Biochemist: What is the starting design, and how does it sit on its target, the catalytic subunit of molybdopterin synthase from Alphaproteobacteria?

The target sequence is: MSQNFFVNISEDFLSVQKAIDFVDAKENGAADIFVGKVRNHNLGKEVTAVTYDAFTPLACNVMKKLCEEVIEKFGSQLRCYIEHYKGRLEIGGISVIIAVGSPHRDVSFKACRYLIEELKVRVPVWKQEHYVDGDANWLNGQALVEEK

The starting minibinder, 73 residues long, is: DEPVREWTKTVDGRDFEVYVAKIKGEWYAAARRNGRLIAADRKGDLDAVARRLAKVDPDLAEFVREVARERRQ

Backbone model:
């Protein structure tokens, strides 16, 4: 059987359609898709862009484990997609796509939520925000686990 | 690019892992405990990783320092 999940760290712009196509299957009646985008503000300041970095081999390994976890928890019929951007994104750019296809909507919501929440704390990805004051400060890459 | 280097150690039933790699000219480092990421650094600075770990898990922090010393030799 081919893999029920796809994970990647991409230096090319992300495609929502690619995620939809991957999680689609004739036995799946539901899909849930999370699209993370670059916002125009943070910490009271106007943001112009965000740069993402990743420890790619480890990030992909962790994202693979996350997909395996949801498939084990919620059923082998799930199809899961996680792709995170690495590089500079302007306002409105897509930083991450998470998609889950399943037979029923309740399972797709639960699995998608799990992937989003665990990705934020387990996957070694950093961000640097760029502000309108003209400076592209690298504000110390944030360690995912201890940033609370 | 250099291969991902891995160091492992078990202390009081906790499995520690340290990873270091150079990817497209940039160094990266990460420390895990029982399969979960505890700290990481986008510049591959193991001493910075250890400092972040000092109050979280002193044994893991010491393991990271051991790896840092080994790499300097």
């Amino acid at each position: 059987m081919s893999q029920n999940f796809f994970v990647n760290i991409s230096e090319d712009f992300l495609s929502v359609q690619k995620a939809i196509d991957f999680v689609d299957a004739k036995e799946n009646g539901a899909a849930d898709i999370f699209v993370g985008k670059v916002r125009n503000h943070n910490l009271g300041k106007e943001v112009t862009a965000v740069t993402y970095d990743a420890f790619t081999p480890l990030a992909c390994n962790v994202m693979k484990k996350l997909c395996e976890e949801v498939i084990e928890k919620f059923g082998s019929q799930l199809r899961c997609y996680i792709e995170h951007y690495k590089g500079r994104l302007e306002i409105g750019g897509i930083s991450v796509i998470i998609a889950v296809g399943s037979p029923h909507r309740d399972v797709s919501f639960k699995a998608c939520r799990y992937l989003i929440e665990e990705l934020k704390v387990r996957v070694p990805v950093w961000k640097q925000e760029h502000y309108v004051d003209g400076d592209a400060n690298w504000l110390n890459g944030q360690a995912l686990v201890e940033e609370k | 690019d250099e291969p991902v280097r891995e160091w492992t150690k078990t202390v009081d039933g906790r499995d520690f892992e340290v990873y270091v790699a150079k990817i497209k000219g940039e160094w990266y480092a990460a420390a895990r405990r029982n399969g979960r990421l505890i700290a990481a650094d986008r510049k591959g600075d193991l001493d910075a990783v250890a400092r972040r770990l000092a109050k979280v898990d002193p044994d893991l922090a010491e393991f990271v320092r051991e790896v840092a010393r080994e790499r300097r030799q």

Structural biologist: All the structures and binding outcomes here are computed, and none is measured. The binder lays a sheet against the target. Its Tyr19, Ala21, Tyr28 and Ala30 surround the target's loop residue Phe55, while its Val4 and Ile23 rest on Pro57 in the adjoining helix. Binder Tyr28, Ala40 and Arg42 meet target Trp126. Salt bridges join binder Lys24, Arg36 and Arg42 to target Glu11, Glu118 and Asp53, respectively.

Biochemist: Each step modifies the running best, for now the starting binder. What does Arg52Glu do in the first helix?

Structural biologist: It ranks about the same and is not kept. Arginine has no stable partner on the target. Glutamate reaches target Val145, but binder Arg32 loses contact with target Leu58.

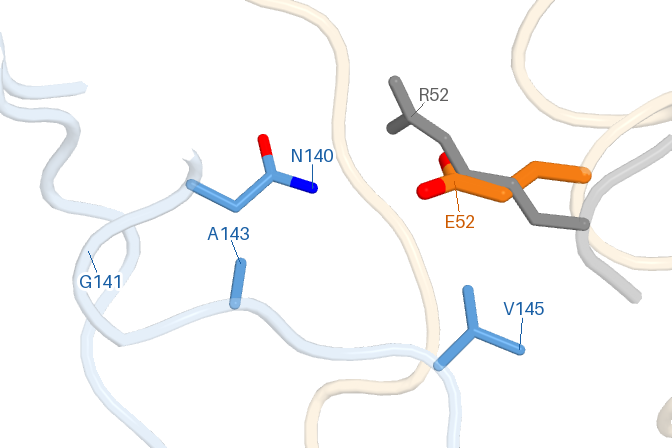
Arg52Glu near target Ala143 and Val145, with the old side chain gray, the new one orange and target residues blue. Dashes in these pictures mark polar contacts in a single prediction; a bond that most other predictions lack is treated as absent in the text.

Biochemist: What about Ala21Ile/Ile38Glu, in the second and fourth strands?

Structural biologist: Predicted binding is far weaker. Ala21 sits against target Phe55, whereas Ile38 only grazes target Val145. The variant cannot be placed reliably. Crowding at Phe55 is plausible, but the two substitutions are not separated here.

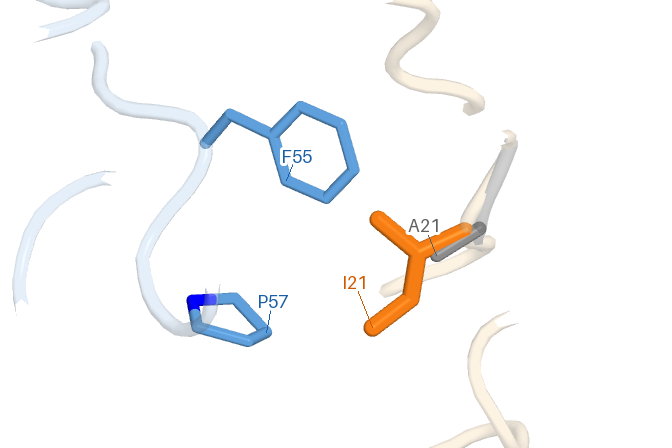
Ala21Ile laid onto the earlier design's pose, beside target Phe55 and Pro57.

Biochemist: And Tyr28Asp/Ala29Ile, in the third strand?

Structural biologist: That is a large predicted loss, with no dependable pose. Tyr28 hydrogen-bonds to target Asp53 and Lys86 and lies against Ala54, Phe55 and Trp126; binder Ala29 just brushes Phe55. Aspartate removes the ring and would put a negative charge near Asp53, though the isoleucine may contribute too.

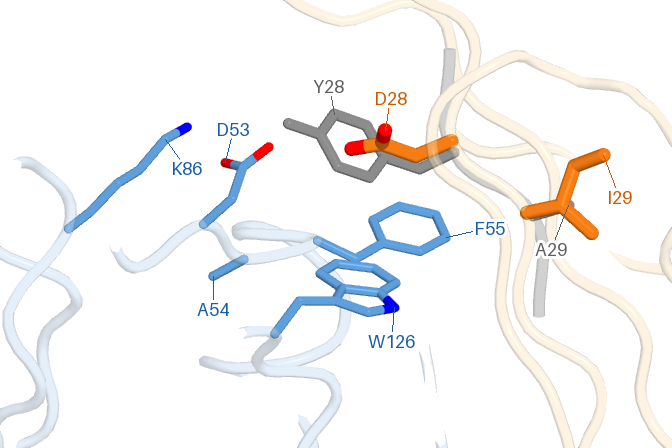
Tyr28Asp/Ala29Ile with target Asp53, Phe55, Lys86 and Trp126.

Biochemist: How does Tyr28Gln/Arg42Gln fare?

Structural biologist: It ranks far lower, and its placement is uncertain. Arg42, in a binder loop, pairs with target Asp53 and leans on Trp126 and Trp138. Glutamine offers neither that charge nor the flat ring of Tyr28, so either substitution could be responsible.

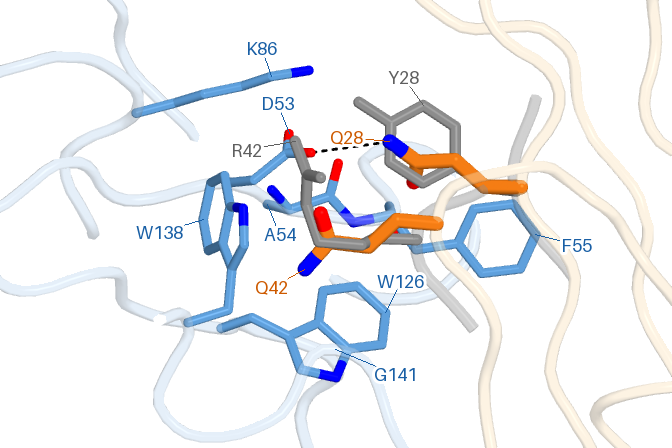
Tyr28Gln/Arg42Gln with target Asp53, Phe55, Trp126 and Trp138.

Biochemist: What happens with Ala21Leu alone?

Structural biologist: It is predicted to diminish binding sharply, and no convincing complex emerges. Alanine's methyl group already reaches target Phe55, so I infer that leucine is too large for the space, however well its hydrophobic character suits the ring.

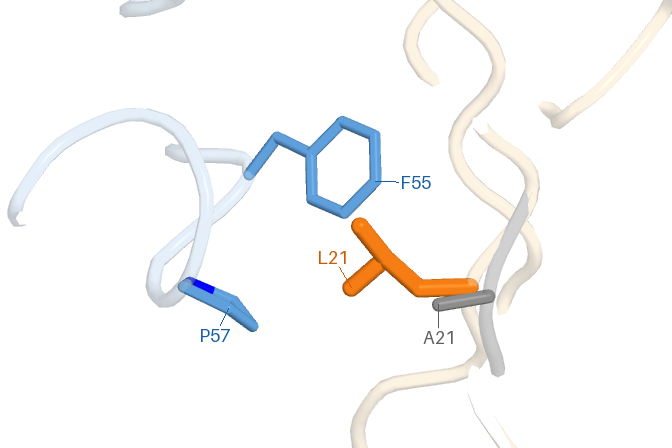
Ala21Leu superimposed on the earlier design's pose, near target Phe55 and Pro57.

Biochemist: And Val20Trp/Tyr28Trp, in the second and third strands?

Structural biologist: The pair is predicted to be very harmful, leaving no reliable pose. Val20 hardly reaches target Phe55. Tryptophan keeps position 28 aromatic, but it is larger and lacks tyrosine's hydroxyl, so it may fit poorly beside target Asp53. Extra bulk at 20 could also disturb the binder.

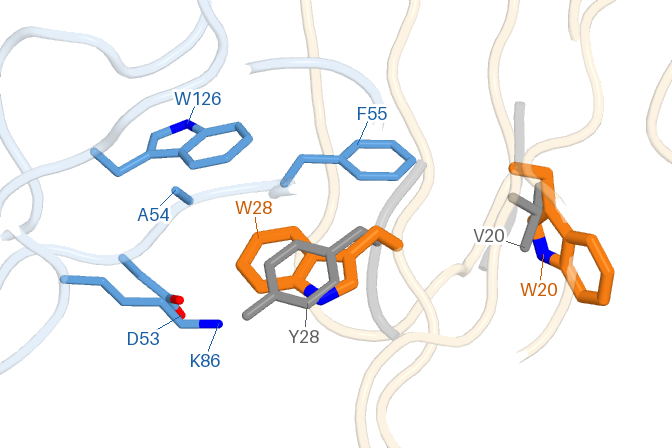
Val20Trp/Tyr28Trp with target Asp53, Phe55, Lys86 and Trp126.

Biochemist: What does Ala30Arg do in the third strand?

Structural biologist: Predicted binding is much weaker. Ala30 is another small residue against target Phe55, and the variant has no trustworthy placement. A long, charged side chain probably cannot fit this largely hydrophobic patch.

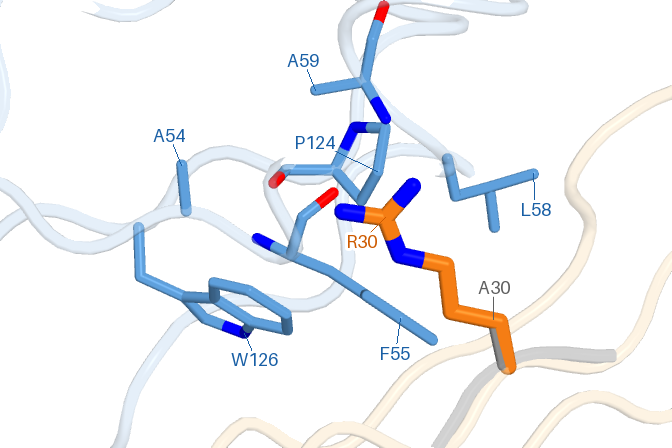
Ala30Arg laid onto the earlier design's pose, among target Phe55, Leu58, Pro124 and Trp126.

Biochemist: How about Ile23Lys/Arg52Leu, in the second strand and first helix?

Structural biologist: It ranks far lower, so the start remains the running best. The variant's pose is unresolved. Ile23 covers target Pro57 while Arg52 has no lasting contact, which makes charge beside the proline the likelier cause, although this step cannot establish that.

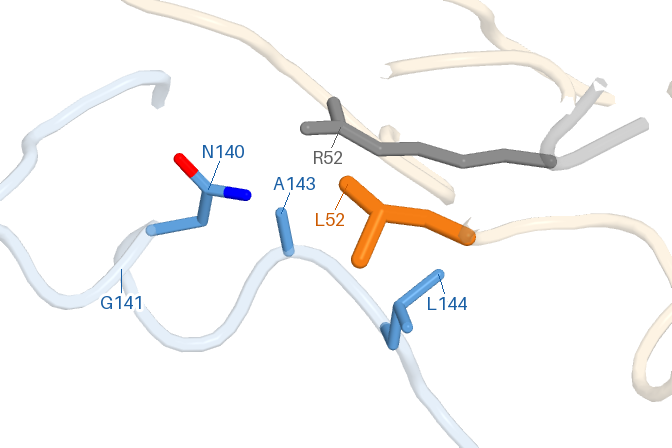
Arg52Leu near target Asn140, Gly141, Ala143 and Leu144.

Biochemist: What comes of Val4Leu, in the loop near the binder's N-terminus?

Structural biologist: A large predicted gain makes this the running best. Valine contacts target Pro57, and leucine reaches both Pro57 and Phe55. Its extra length probably covers the hydrophobic patch more fully, even though binder Arg32 loses its contact with target Leu58.

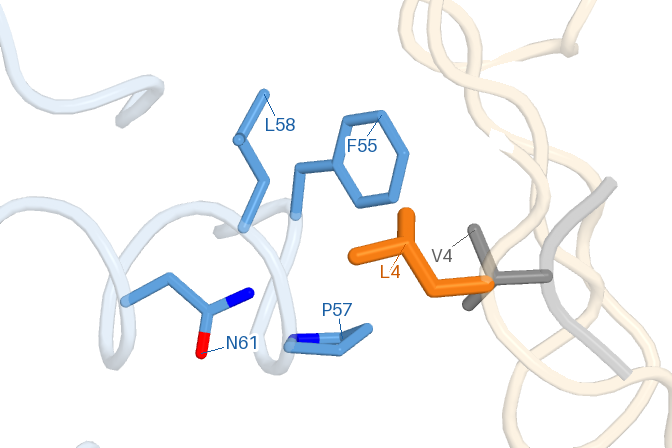
Val4Leu with target Phe55, Pro57, Leu58 and Asn61.

Biochemist: With Leu4 in place, what does Val20Met/Ile23Val do?

Structural biologist: It ranks higher, and both substitutions carry forward. Met20 skims target Phe55 just as valine does, Val23 keeps the contact with target Pro57, and binder Leu4 now meets target Leu58. The sheet may settle more snugly, but neither substitution can take the credit alone.

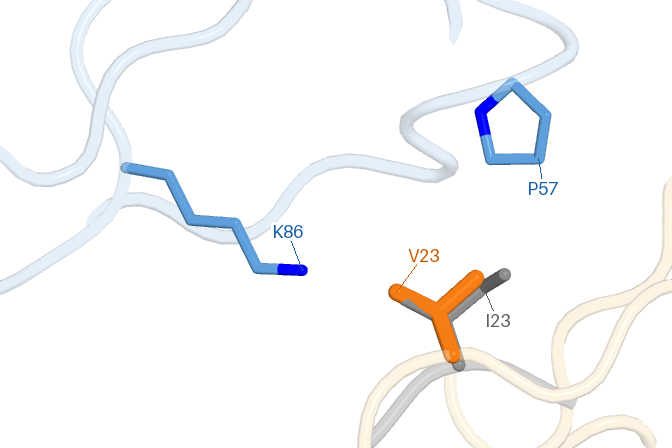
Ile23Val with target Pro57 and Lys86.

Biochemist: And Ile38Val, in the fourth strand?

Structural biologist: Predicted binding is essentially unchanged, so isoleucine stays. Its backbone hydrogen bond to target Val145 gives way to glancing contact with Leu144 and Val145, suggesting that this bond adds little.

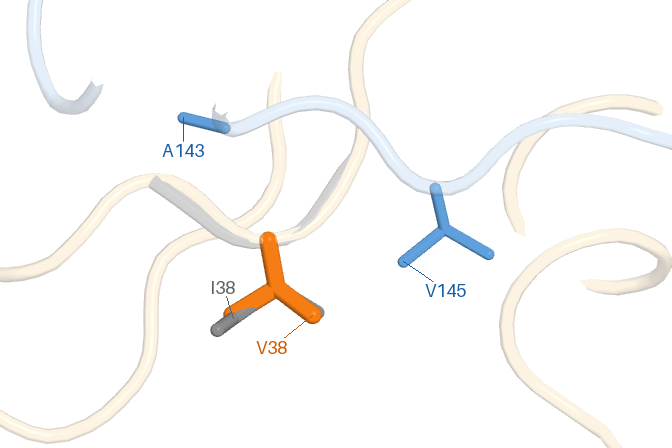
Ile38Val beside target Ala143 and Val145.

Biochemist: What about Arg32Tyr, in the third strand?

Structural biologist: It is predicted to boost binding and joins the running best. Arginine by now only brushes target Leu58 and Val62. Tyrosine lies against target Leu58 and Arg122 and hydrogen-bonds to the Arg122 backbone, so a ring with a polar tip seems to suit this spot. Binder Arg36 also gains contact with target Val121, and binder Leu37 forms a backbone hydrogen bond with that valine, while Tyr28 loses its bond to target Lys86.

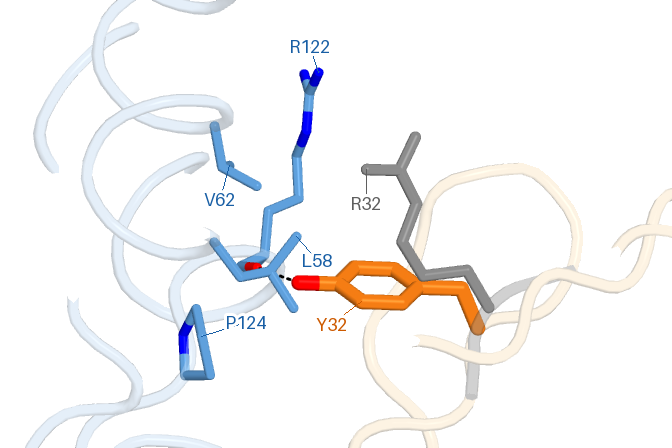
Arg32Tyr with target Leu58, Val62, Arg122 and Pro124.

Biochemist: How does the loop substitution Lys24Thr compare?

Structural biologist: It is predicted to be harmless, but brings no gain and is not kept. The salt bridge to target Glu11 disappears, and threonine finds no steady partner. That bridge may be worth little, as is common where water competes for the charges.

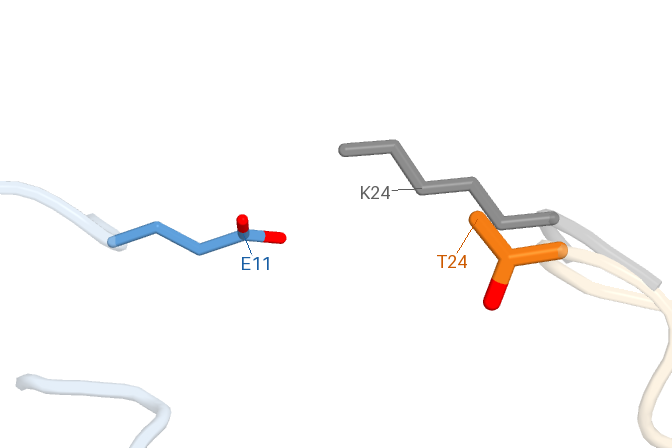
Lys24Thr with target Glu11.

Biochemist: And Ala40Met, in the fourth strand?

Structural biologist: The ranking hardly moves, and alanine stays. Methionine retains the contact with target Trp126 and adds Pro124. There appears to be room here, but filling it brings no predicted benefit.

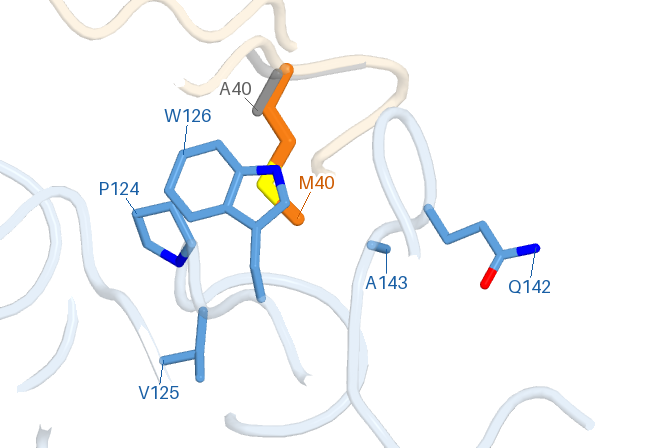
Ala40Met near target Pro124 and Trp126.

Biochemist: What does Ile38Val do now that Tyr32 is present?

Structural biologist: Again it ranks level and is left out. Isoleucine only grazes target Leu144, and valine has no persistent contact, consistent with a peripheral position.

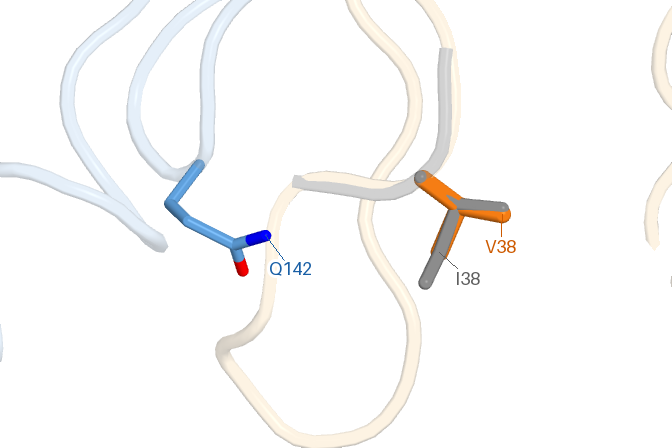
Ile38Val near target Gln142.

Biochemist: What about Tyr19Trp, in the second strand?

Structural biologist: Predicted binding is about the same, so tyrosine remains. Either ring rests against target Phe55 and Leu58, apparently supplying a similarly useful surface.

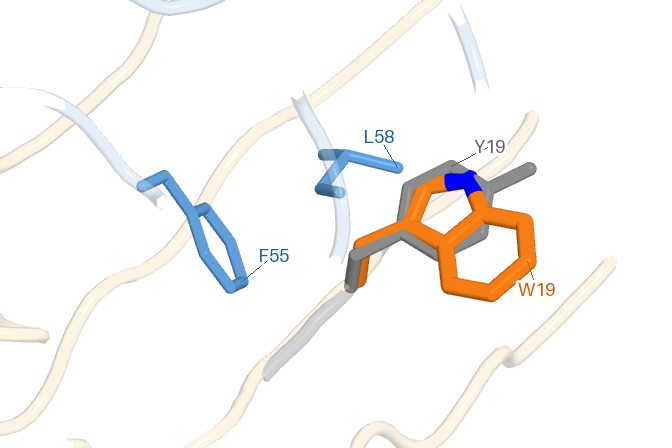
Tyr19Trp with target Phe55 and Leu58.

Biochemist: And Ala21Trp, along the same strand?

Structural biologist: It ranks far lower and is dropped. Tryptophan keeps alanine's contact with target Phe55 and adds Thr56 and Pro57. However, binder Leu4, Val23 and Lys24 lose their respective contacts with target Leu58, Pro57 and Glu11. The large ring probably props the surfaces apart, which agrees with the leucine result at this position.

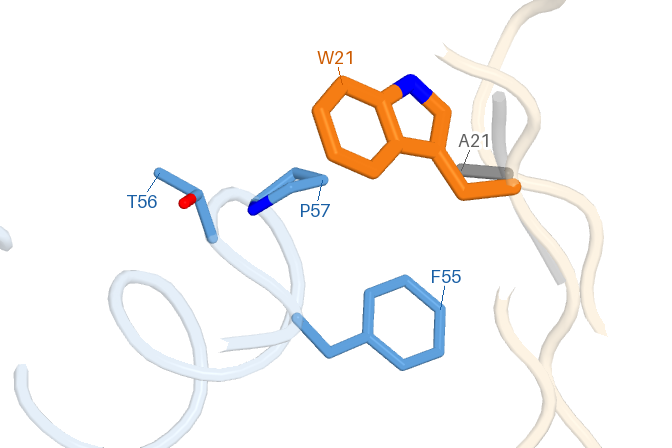
Ala21Trp with target Phe55, Thr56 and Pro57.

Biochemist: How does Asp41Gln fare in the fourth strand?

Structural biologist: It is predicted to be neutral, and the running best stands. Both side chains scarcely reach target Trp126. Binder Arg42 gains a packing contact with target Asp53, without evident benefit.

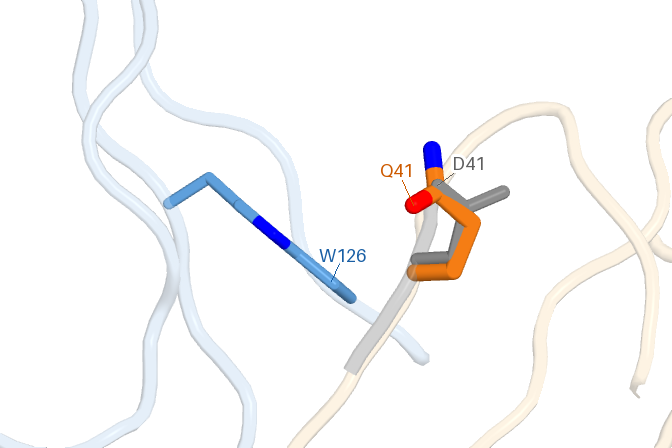
Asp41Gln near target Trp126.

Biochemist: Which design is best overall?

Structural biologist: The one carrying Val4Leu/Val20Met/Ile23Val/Arg32Tyr. It ranks far higher than the start, and its interface is predicted with confidence.

Its sequence is: DEPLREWTKTVDGRDFEVYMAKVKGEWYAAAYRNGRLIAADRKGDLDAVARRLAKVDPDLAEFVREVARERRQ

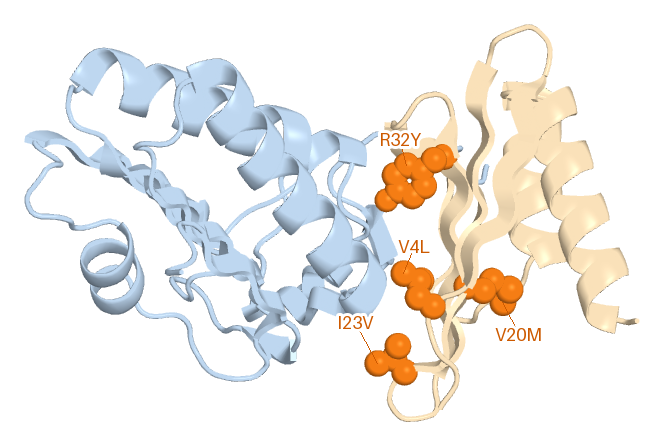
The whole final complex, with the target pale blue, the binder pale orange and the side chains that differ from the start as orange spheres.

Biochemist: So what does this target want from a binder?

Structural biologist: The predictions favor close hydrophobic cover over target Phe55, Pro57 and Leu58. On the binder, that means leucine at 4, an aromatic ring at 19, alanines at 21 and 30, and a modest nonpolar residue at 23, where valine is favored in combination with Met20. Tyrosine at 32 extends the interface to target Arg122, alongside binder Arg36 and Leu37. The predictions also favor keeping Tyr28 and Arg42 against target Asp53 and Trp126, although that evidence comes from paired substitutions.

Binder positions 24, 38, 40, 41 and 52 tolerate the single substitutions discussed, with no predicted gain. The things to avoid are bulk at 21, a long charged side chain at 30 and, less certainly, charge at 23 or replacement of Tyr28. Larger side chains seem to help only where they reach more of the target without pushing their neighbours off it.